Designing a minibinder against the human U11/U12 small nuclear ribonucleoprotein 25 kDa protein

Target sequence: MDVFQEGLAMVVQDPLLCDLPIQVTLEEVNSQIALEYGQAMTVRVCKMDGEVMPVVVVQSATVLDLKKAIQRYVQLKQEREGGIQHISWSYVWRTYHLTSAGEKLTEDRKKLRDYGIRNRDEVSFIKKLRQK

Starting binder: GPHHGSMSEAEKARTILLLEAARFRLERLERRLEAEPSPESEEELAVVRQKMRRIRRLLREVRAQ

The predicted pose of the binder on its target:
Amino acid sequence: MDVFQEGLAMVVQDPLLCDLPIQVTLEEVNSQIALEYGQAMTVRVCKMDGEVMPVVVVQSATVLDLKKAIQRYVQLKQEREGGIQHISWSYVWRTYHLTSAGEKLTEDRKKLRDYGIRNRDEVSFIKKLRQK
Amino acid sequence: GPHHGSMSEAEKARTILLLEAARFRLERLERRLEAEPSPESEEELAVVRQKMRRIRRLLREVRAQ
Repeated sequence: MDVFQEGLAMVVQDPLLCDLPIQVTLEEVNSQIALEYGQAMTVRVCKMDGEVMPVVVVQSATVLDLKKAIQRYVQLKQEREGGIQHISWSYVWRTYHLTSAGEKLTEDRKKLRDYGIRNRDEVSFIKKLRQK
Repeated sequence: GPHHGSMSEAEKARTILLLEAARFRLERLERRLEAEPSPESEEELAVVRQKMRRIRRLLREVRAQ
């Protein structure tokens, strides 16, 4: 067995380690470190189809920072799952608000904590209403 | 099968990242166990340290590939 397979087997078979992603990225490692040191939080971003995306941001993150983190999360997921869908994020952010606890997150520069959003809180998408 | 440097280098990079994430998690656990000594934590600490030694060996070997 080569050393690469030995390393994978050690992680996969160990109850302390087996939940680590096999195809980890540097960003994911840095995010895990930031979470462990209390410098980051996980926001549970709920899509309309019921899928929940555990998106990591720094504790001081703004709504804009969350939007950027959502975009990075979706891109990585698509690359891993073989998707080639091109998403217009400008269309998404013109079409939808993010919401939490019934409050729309309309101020991009406002901190998530100032909306009361904390670790493991839910944020969802809601379609904007067209006037008339 | 065909194992060229570019495929081996990608596998090497992924393996290093995975093992470094594992090492970091175990180092956090080690610090917690050292901060609150007990007979139970002493046993757990020995296990964690053995696993960290194995990870360090694997990292050396992977980097040498």

The site was largely hydrophobic, running from target F4, M10 and V11 through a loop bearing L16, L17 and L20 to I33, with acidic D14, D19 and E36 alongside. The 65-residue binder met it with two helices. All structures and binding effects described here were predicted by computer rather than measured in a laboratory.

Round 1 changed A to M at position 22, in the binder's first helix, and Q to W at terminal position 65. The alanine had touched target L17, and the glutamine target V3 and F4. Predicted binding after these mutations was reduced. The binder could not be placed reliably, which left the cause unclear.

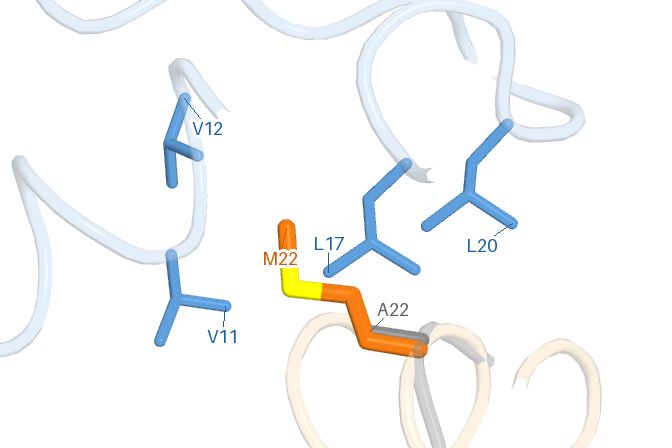
A to M at position 22 near target V11 and L17, old binder overlaid on the new pose (old side chain gray, new orange, target blue). Here and below, any dashes link polar atoms that lie close in one sampled model; the text follows the consensus of the predictions, so the two can differ.

Round 2 changed R to Q at position 14, L to Y at 18 and A to L at 21, all in the first helix. The old residues had contacted the target's V24 backbone, V11 and L20, respectively. With these mutations, the binder was predicted to grip better, and it became the current lead. Q14 hydrogen-bonded to the backbone of target I22 and V24, Y18 spread across target L8, V11, V12 and L20 through I22, and L21 reached target V24. Fuller hydrophobic packing probably helped, though no mutation was tested alone.

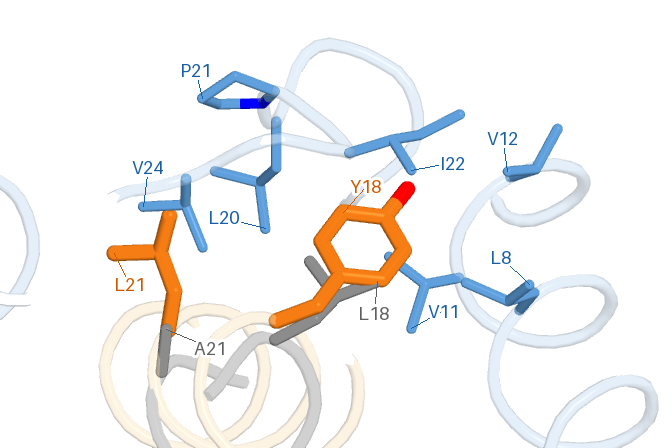
L to Y at position 18 and A to L at 21, among target L8, V11, L20 and V24.

Round 3 changed K to M at position 12 and, in the second helix, I to W at 55. These had rested on target F4 and M10, respectively. Incorporating both was expected to reduce affinity sharply. No dependable pose emerged, so crowding by tryptophan was only a guess.

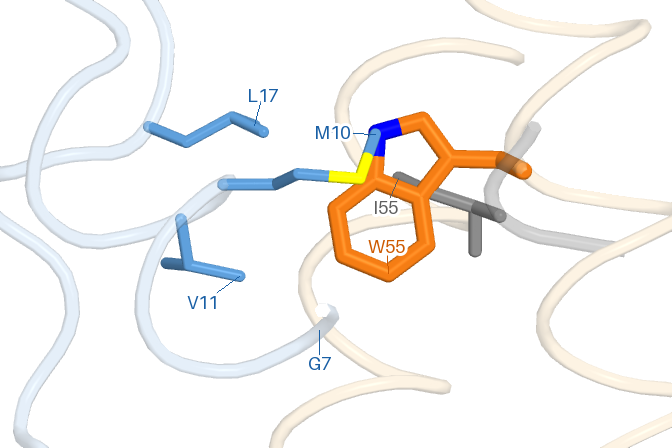
I to W at position 55, near target M10 and V11.

Round 4 changed A to F at position 22, beside target V11 and L17, and L to T at 58, beside target E6. Modelled binding was weaker. F22 added target D14 and L16, but binder Q14 lost both backbone hydrogen bonds, suggesting that the extra packing came at a cost further along the helix.

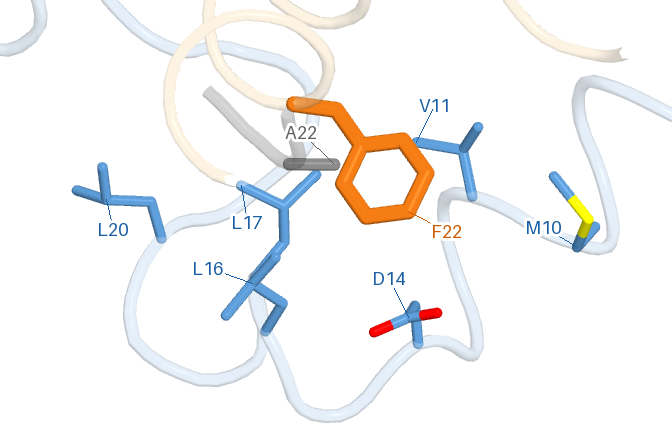
A to F at position 22, with target V11, D14, L16 and L17.

Round 5 changed Q to F at position 14, which had bonded to the target loop's backbone, and V to F at 62, which had touched target V3 and F4. Predicted binding fell steeply. The new pose was uncertain, but a phenylalanine side chain cannot form glutamine's hydrogen bonds, which may have contributed.

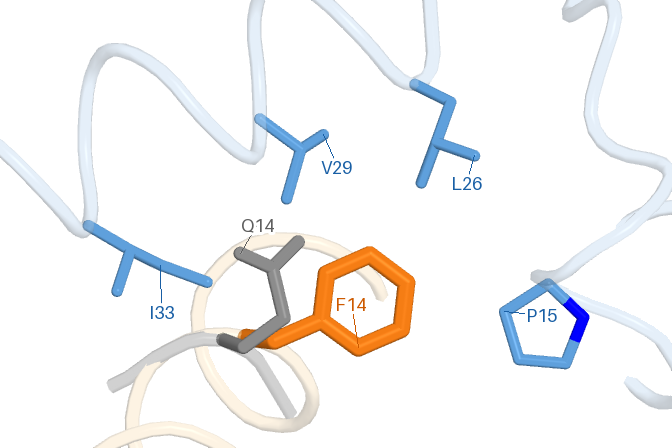
Q to F at position 14 with target L26, V29 and I33, old binder overlaid on the new pose.

Round 6 changed Q to R at position 14, E to M at 27 and E to Q at 61. Q14 had held target I22 through V24, E27 had no regular partner, and E61 lay by target V3 and E6. This binder was predicted to grip about as well as the current lead. R14 kept the bond to target I22, and Q61 met target F4. Relief of charge repulsion may have offset the lost hydrogen bond.

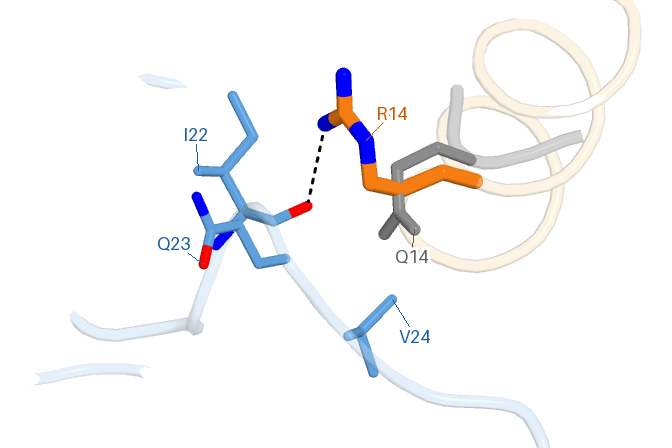
Q to R at position 14, beside target I22, Q23 and V24.

Round 7 changed A to F at position 22, next to target V11 and L17, and R to I at 54, which had lain on target M10. The pair was expected to reduce affinity. The binder shifted, I54 found no lasting contact, and Q14 again lost both hydrogen bonds. The resemblance to round 4 cast suspicion on the bulky ring.

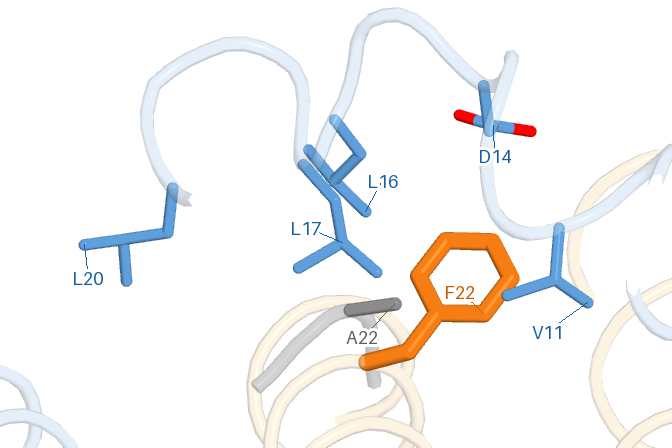
A to F at position 22, facing target V11, L16 and L17.

Round 8 changed L to M at position 26 and L to Q at 58, previously against target L17 and E6, respectively. Computed binding was about the same. M26 added target L16, while Q58 touched target F4 and G7 and bonded to the backbone of target L8. That bond perhaps paid for burying a polar group.

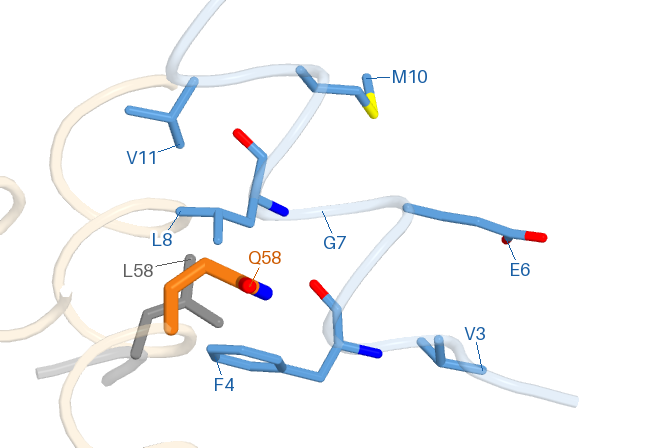
L to Q at position 58, near target F4, G7 and L8.

Round 9 changed Y to F at position 18, nestled between target V11 and the loop around P21, and E to M at 61, near target V3 and E6. Predicted binding after these mutations was essentially unchanged. F18 kept all of tyrosine's partners, suggesting that the ring mattered more than the hydroxyl. M61 gained target F4, possibly compensating as binder Q14 lost its backbone bonds.

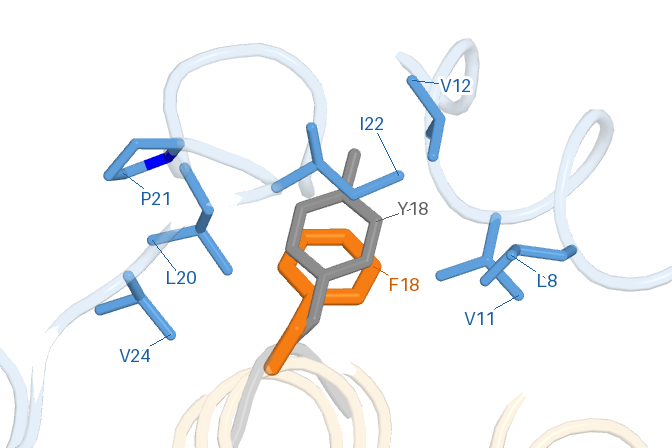
Y to F at position 18, among target L8, V11, V12 and P21.

Round 10 paired Y to F at position 18, in that same patch, with F to L at 24, which had covered target Q32, I33 and E36. This binder was predicted to grip worse. L24 made no consistent contact, and F18 lost target V12 and L20, so thinner packing at both places was a plausible cause.

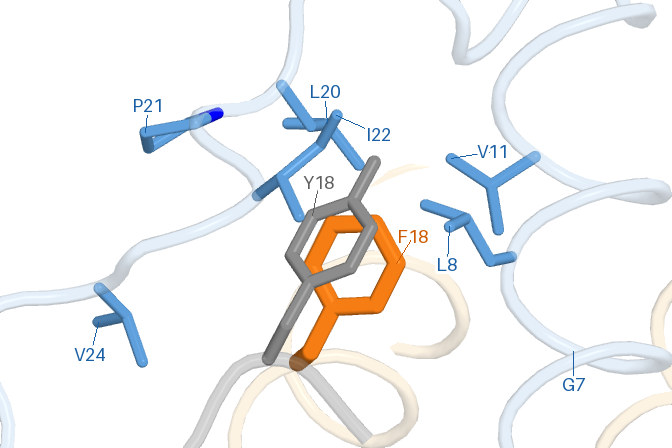
Y to F at position 18, with target L8, V11, P21 and I22.

Round 11 changed T to K at position 15, A to F at 22 and R to M at 54. T15 had touched target F4, A22 target V11 and L17, and R54 target M10. Incorporating these lowered the predicted affinity. K15 added target L8, but the binder moved, M54 only grazed the surface, and Q14 lost its backbone bonds. Every F22 variant shared that loss, as though the ring pried the helix away.

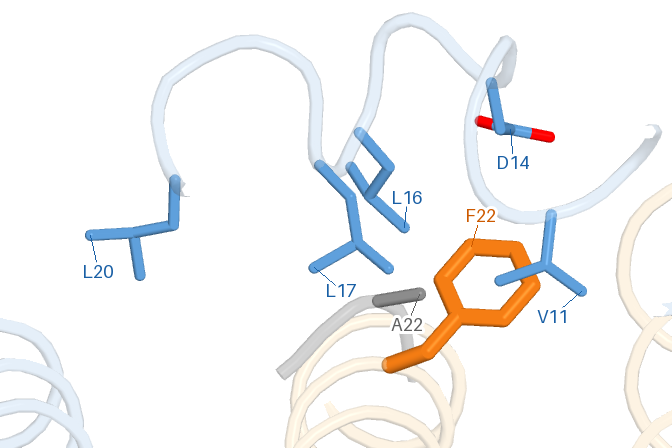
A to F at position 22, beside target D14, L16 and L17.

Round 12 changed L to N at position 19, over target G7, and L to F at 21, against target L20 and V24. Modelled binding was much weaker. Without a trustworthy pose, a buried amide and an oversized ring both remained possible explanations.

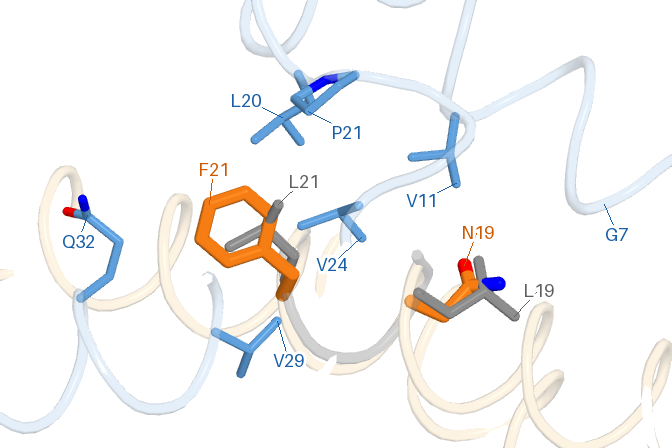
L to F at position 21 and L to N at 19, near target G7, L20 and V24.

Round 13 changed F to I at position 24, E to M at 44 and R to L at 54. F24 had met target Q32, I33 and E36, E44 had no stable partner, and R54 had met target M10. Predicted binding after these mutations was reduced. I24 kept target I33 and E36, and L54 added target V11. Contacts elsewhere were both gained and lost, offering no clear explanation.

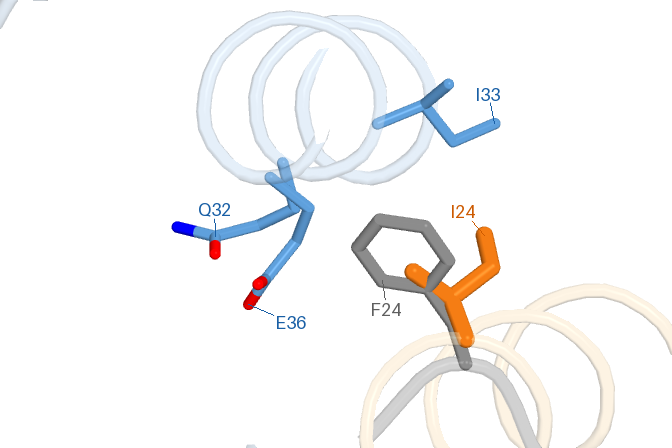
F to I at position 24, beside target Q32, I33 and E36.

Round 14 made only F to I at position 24 and R to L at 54, starting from the same contacts. This binder was predicted to grip far better and became the current lead. I24 sat on target Q32 and I33, and L54 on target M10 and V11, a nonpolar patch that probably suited leucine better than arginine. Only position 44 separated this design from the previous one, so glutamate was favored over methionine there, for reasons the contacts did not reveal.

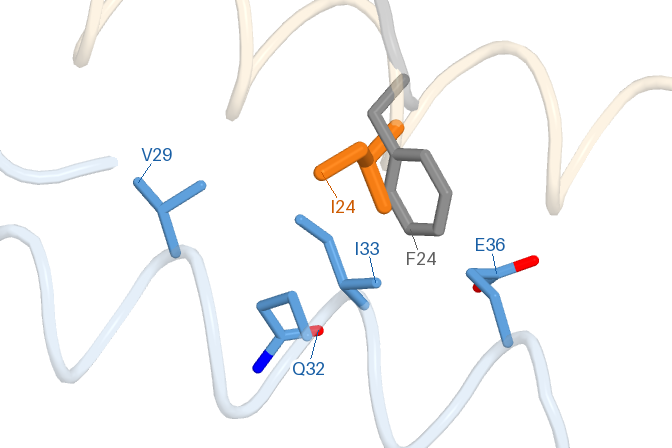
F to I at position 24, with target V29, Q32, I33 and E36.

Round 15 changed R to Q at position 28 and E to R at 42. R28 had hydrogen-bonded to target Q32 and formed a salt bridge with target E36, while E42 lay off the interface. Incorporating both was expected to leave affinity about level. Q28 merely brushed target Q32, so the bridge may have been worth little, as is common for charges exposed to water.

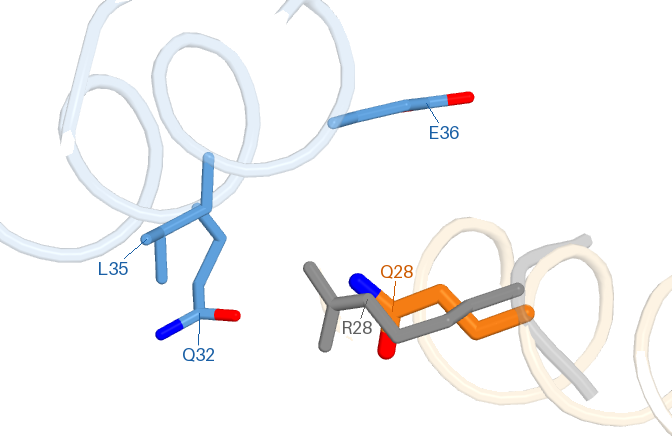
R to Q at position 28, near target Q32, L35 and E36.

Round 16 changed H to S at position 3, in the binder's opening loop, and E to M at 20, in its first helix. Neither had engaged the target consistently. Computed binding was stronger, and this became the current lead. S3 stayed free, while M20 settled against target V29, making that new hydrophobic contact the likelier contributor.

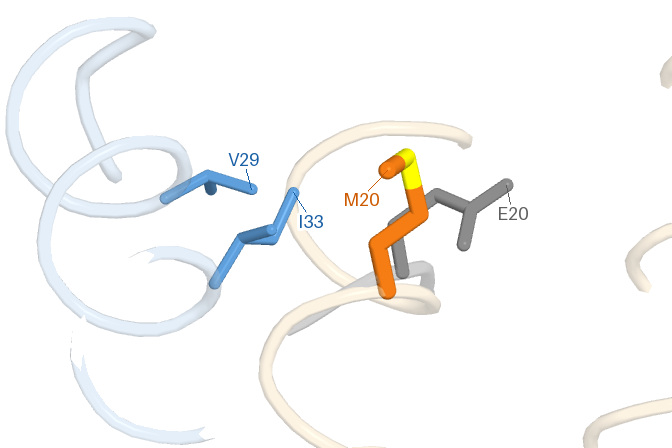
E to M at position 20, near target V29 and I33.

Round 17 changed E to Q at position 11, which had no persistent contact, and E to M at 61, which leaned on target F4. Predicted binding was essentially unchanged. Q11 remained unengaged and M61 still met target F4, suggesting that neither charge mattered much.

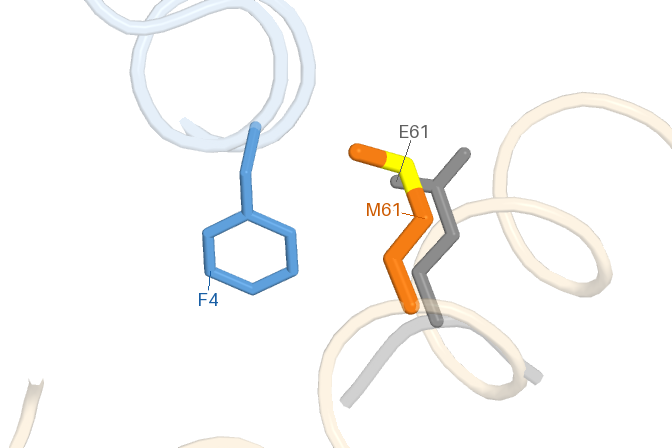
E to M at position 61, beside target F4.

Round 18 changed G to P at position 5, which had skimmed target M1, and A to R at 13, which lacked a target partner. This binder was predicted to grip about the same. P5 touched target D2 and R13 stayed free. A contact between presumably flexible chain ends probably added little.

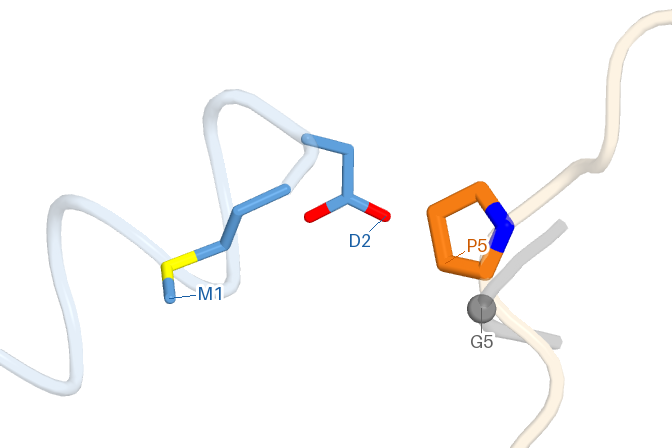
G to P at position 5, near target M1 and D2.

The best design overall came from round 16 and also carried the mutations of rounds 2 and 14. It had a confidently modelled interface and was predicted to bind far better than the start.

Final binder: GPSHGSMSEAEKAQTILYLMLARIRLERLERRLEAEPSPESEEELAVVRQKMRLIRRLLREVRAQ

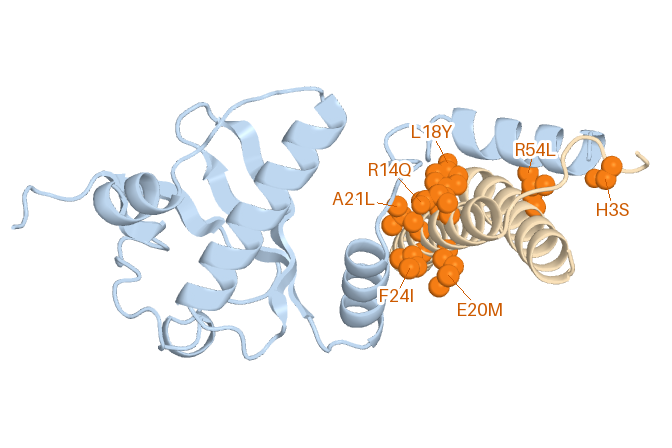
The final complex, with the target pale blue, the binder pale orange and side chains that differ from the start as orange spheres.

The predictions favored a broad hydrophobic face made of carefully sized side chains. On the binder's first helix, that meant an aromatic ring at 18 between target V11 and P21, methionine at 20 on target V29, leucines at 19 and 21 on target L8 and L20, a small alanine at 22 against target L17, and isoleucine at 24 by target Q32. On the second helix, leucine at 54 and isoleucine at 55 covered the target's M10 and V11 patch, while L58 and V62 met target F4. Polar contacts framed this face: binder Q14 and R25 bonded to the target loop's backbone, and binder R25, R31 and K51 paired with target D19, E36 and D14, respectively.

The predictions disfavored methionine at binder position 44, along with designs carrying large residues at 22, phenylalanine at 14, 21 or 62, asparagine at 19, leucine at 24 or tryptophan at 55. Apart from position 44, these warnings came from combined mutations, so they marked risks rather than isolated causes.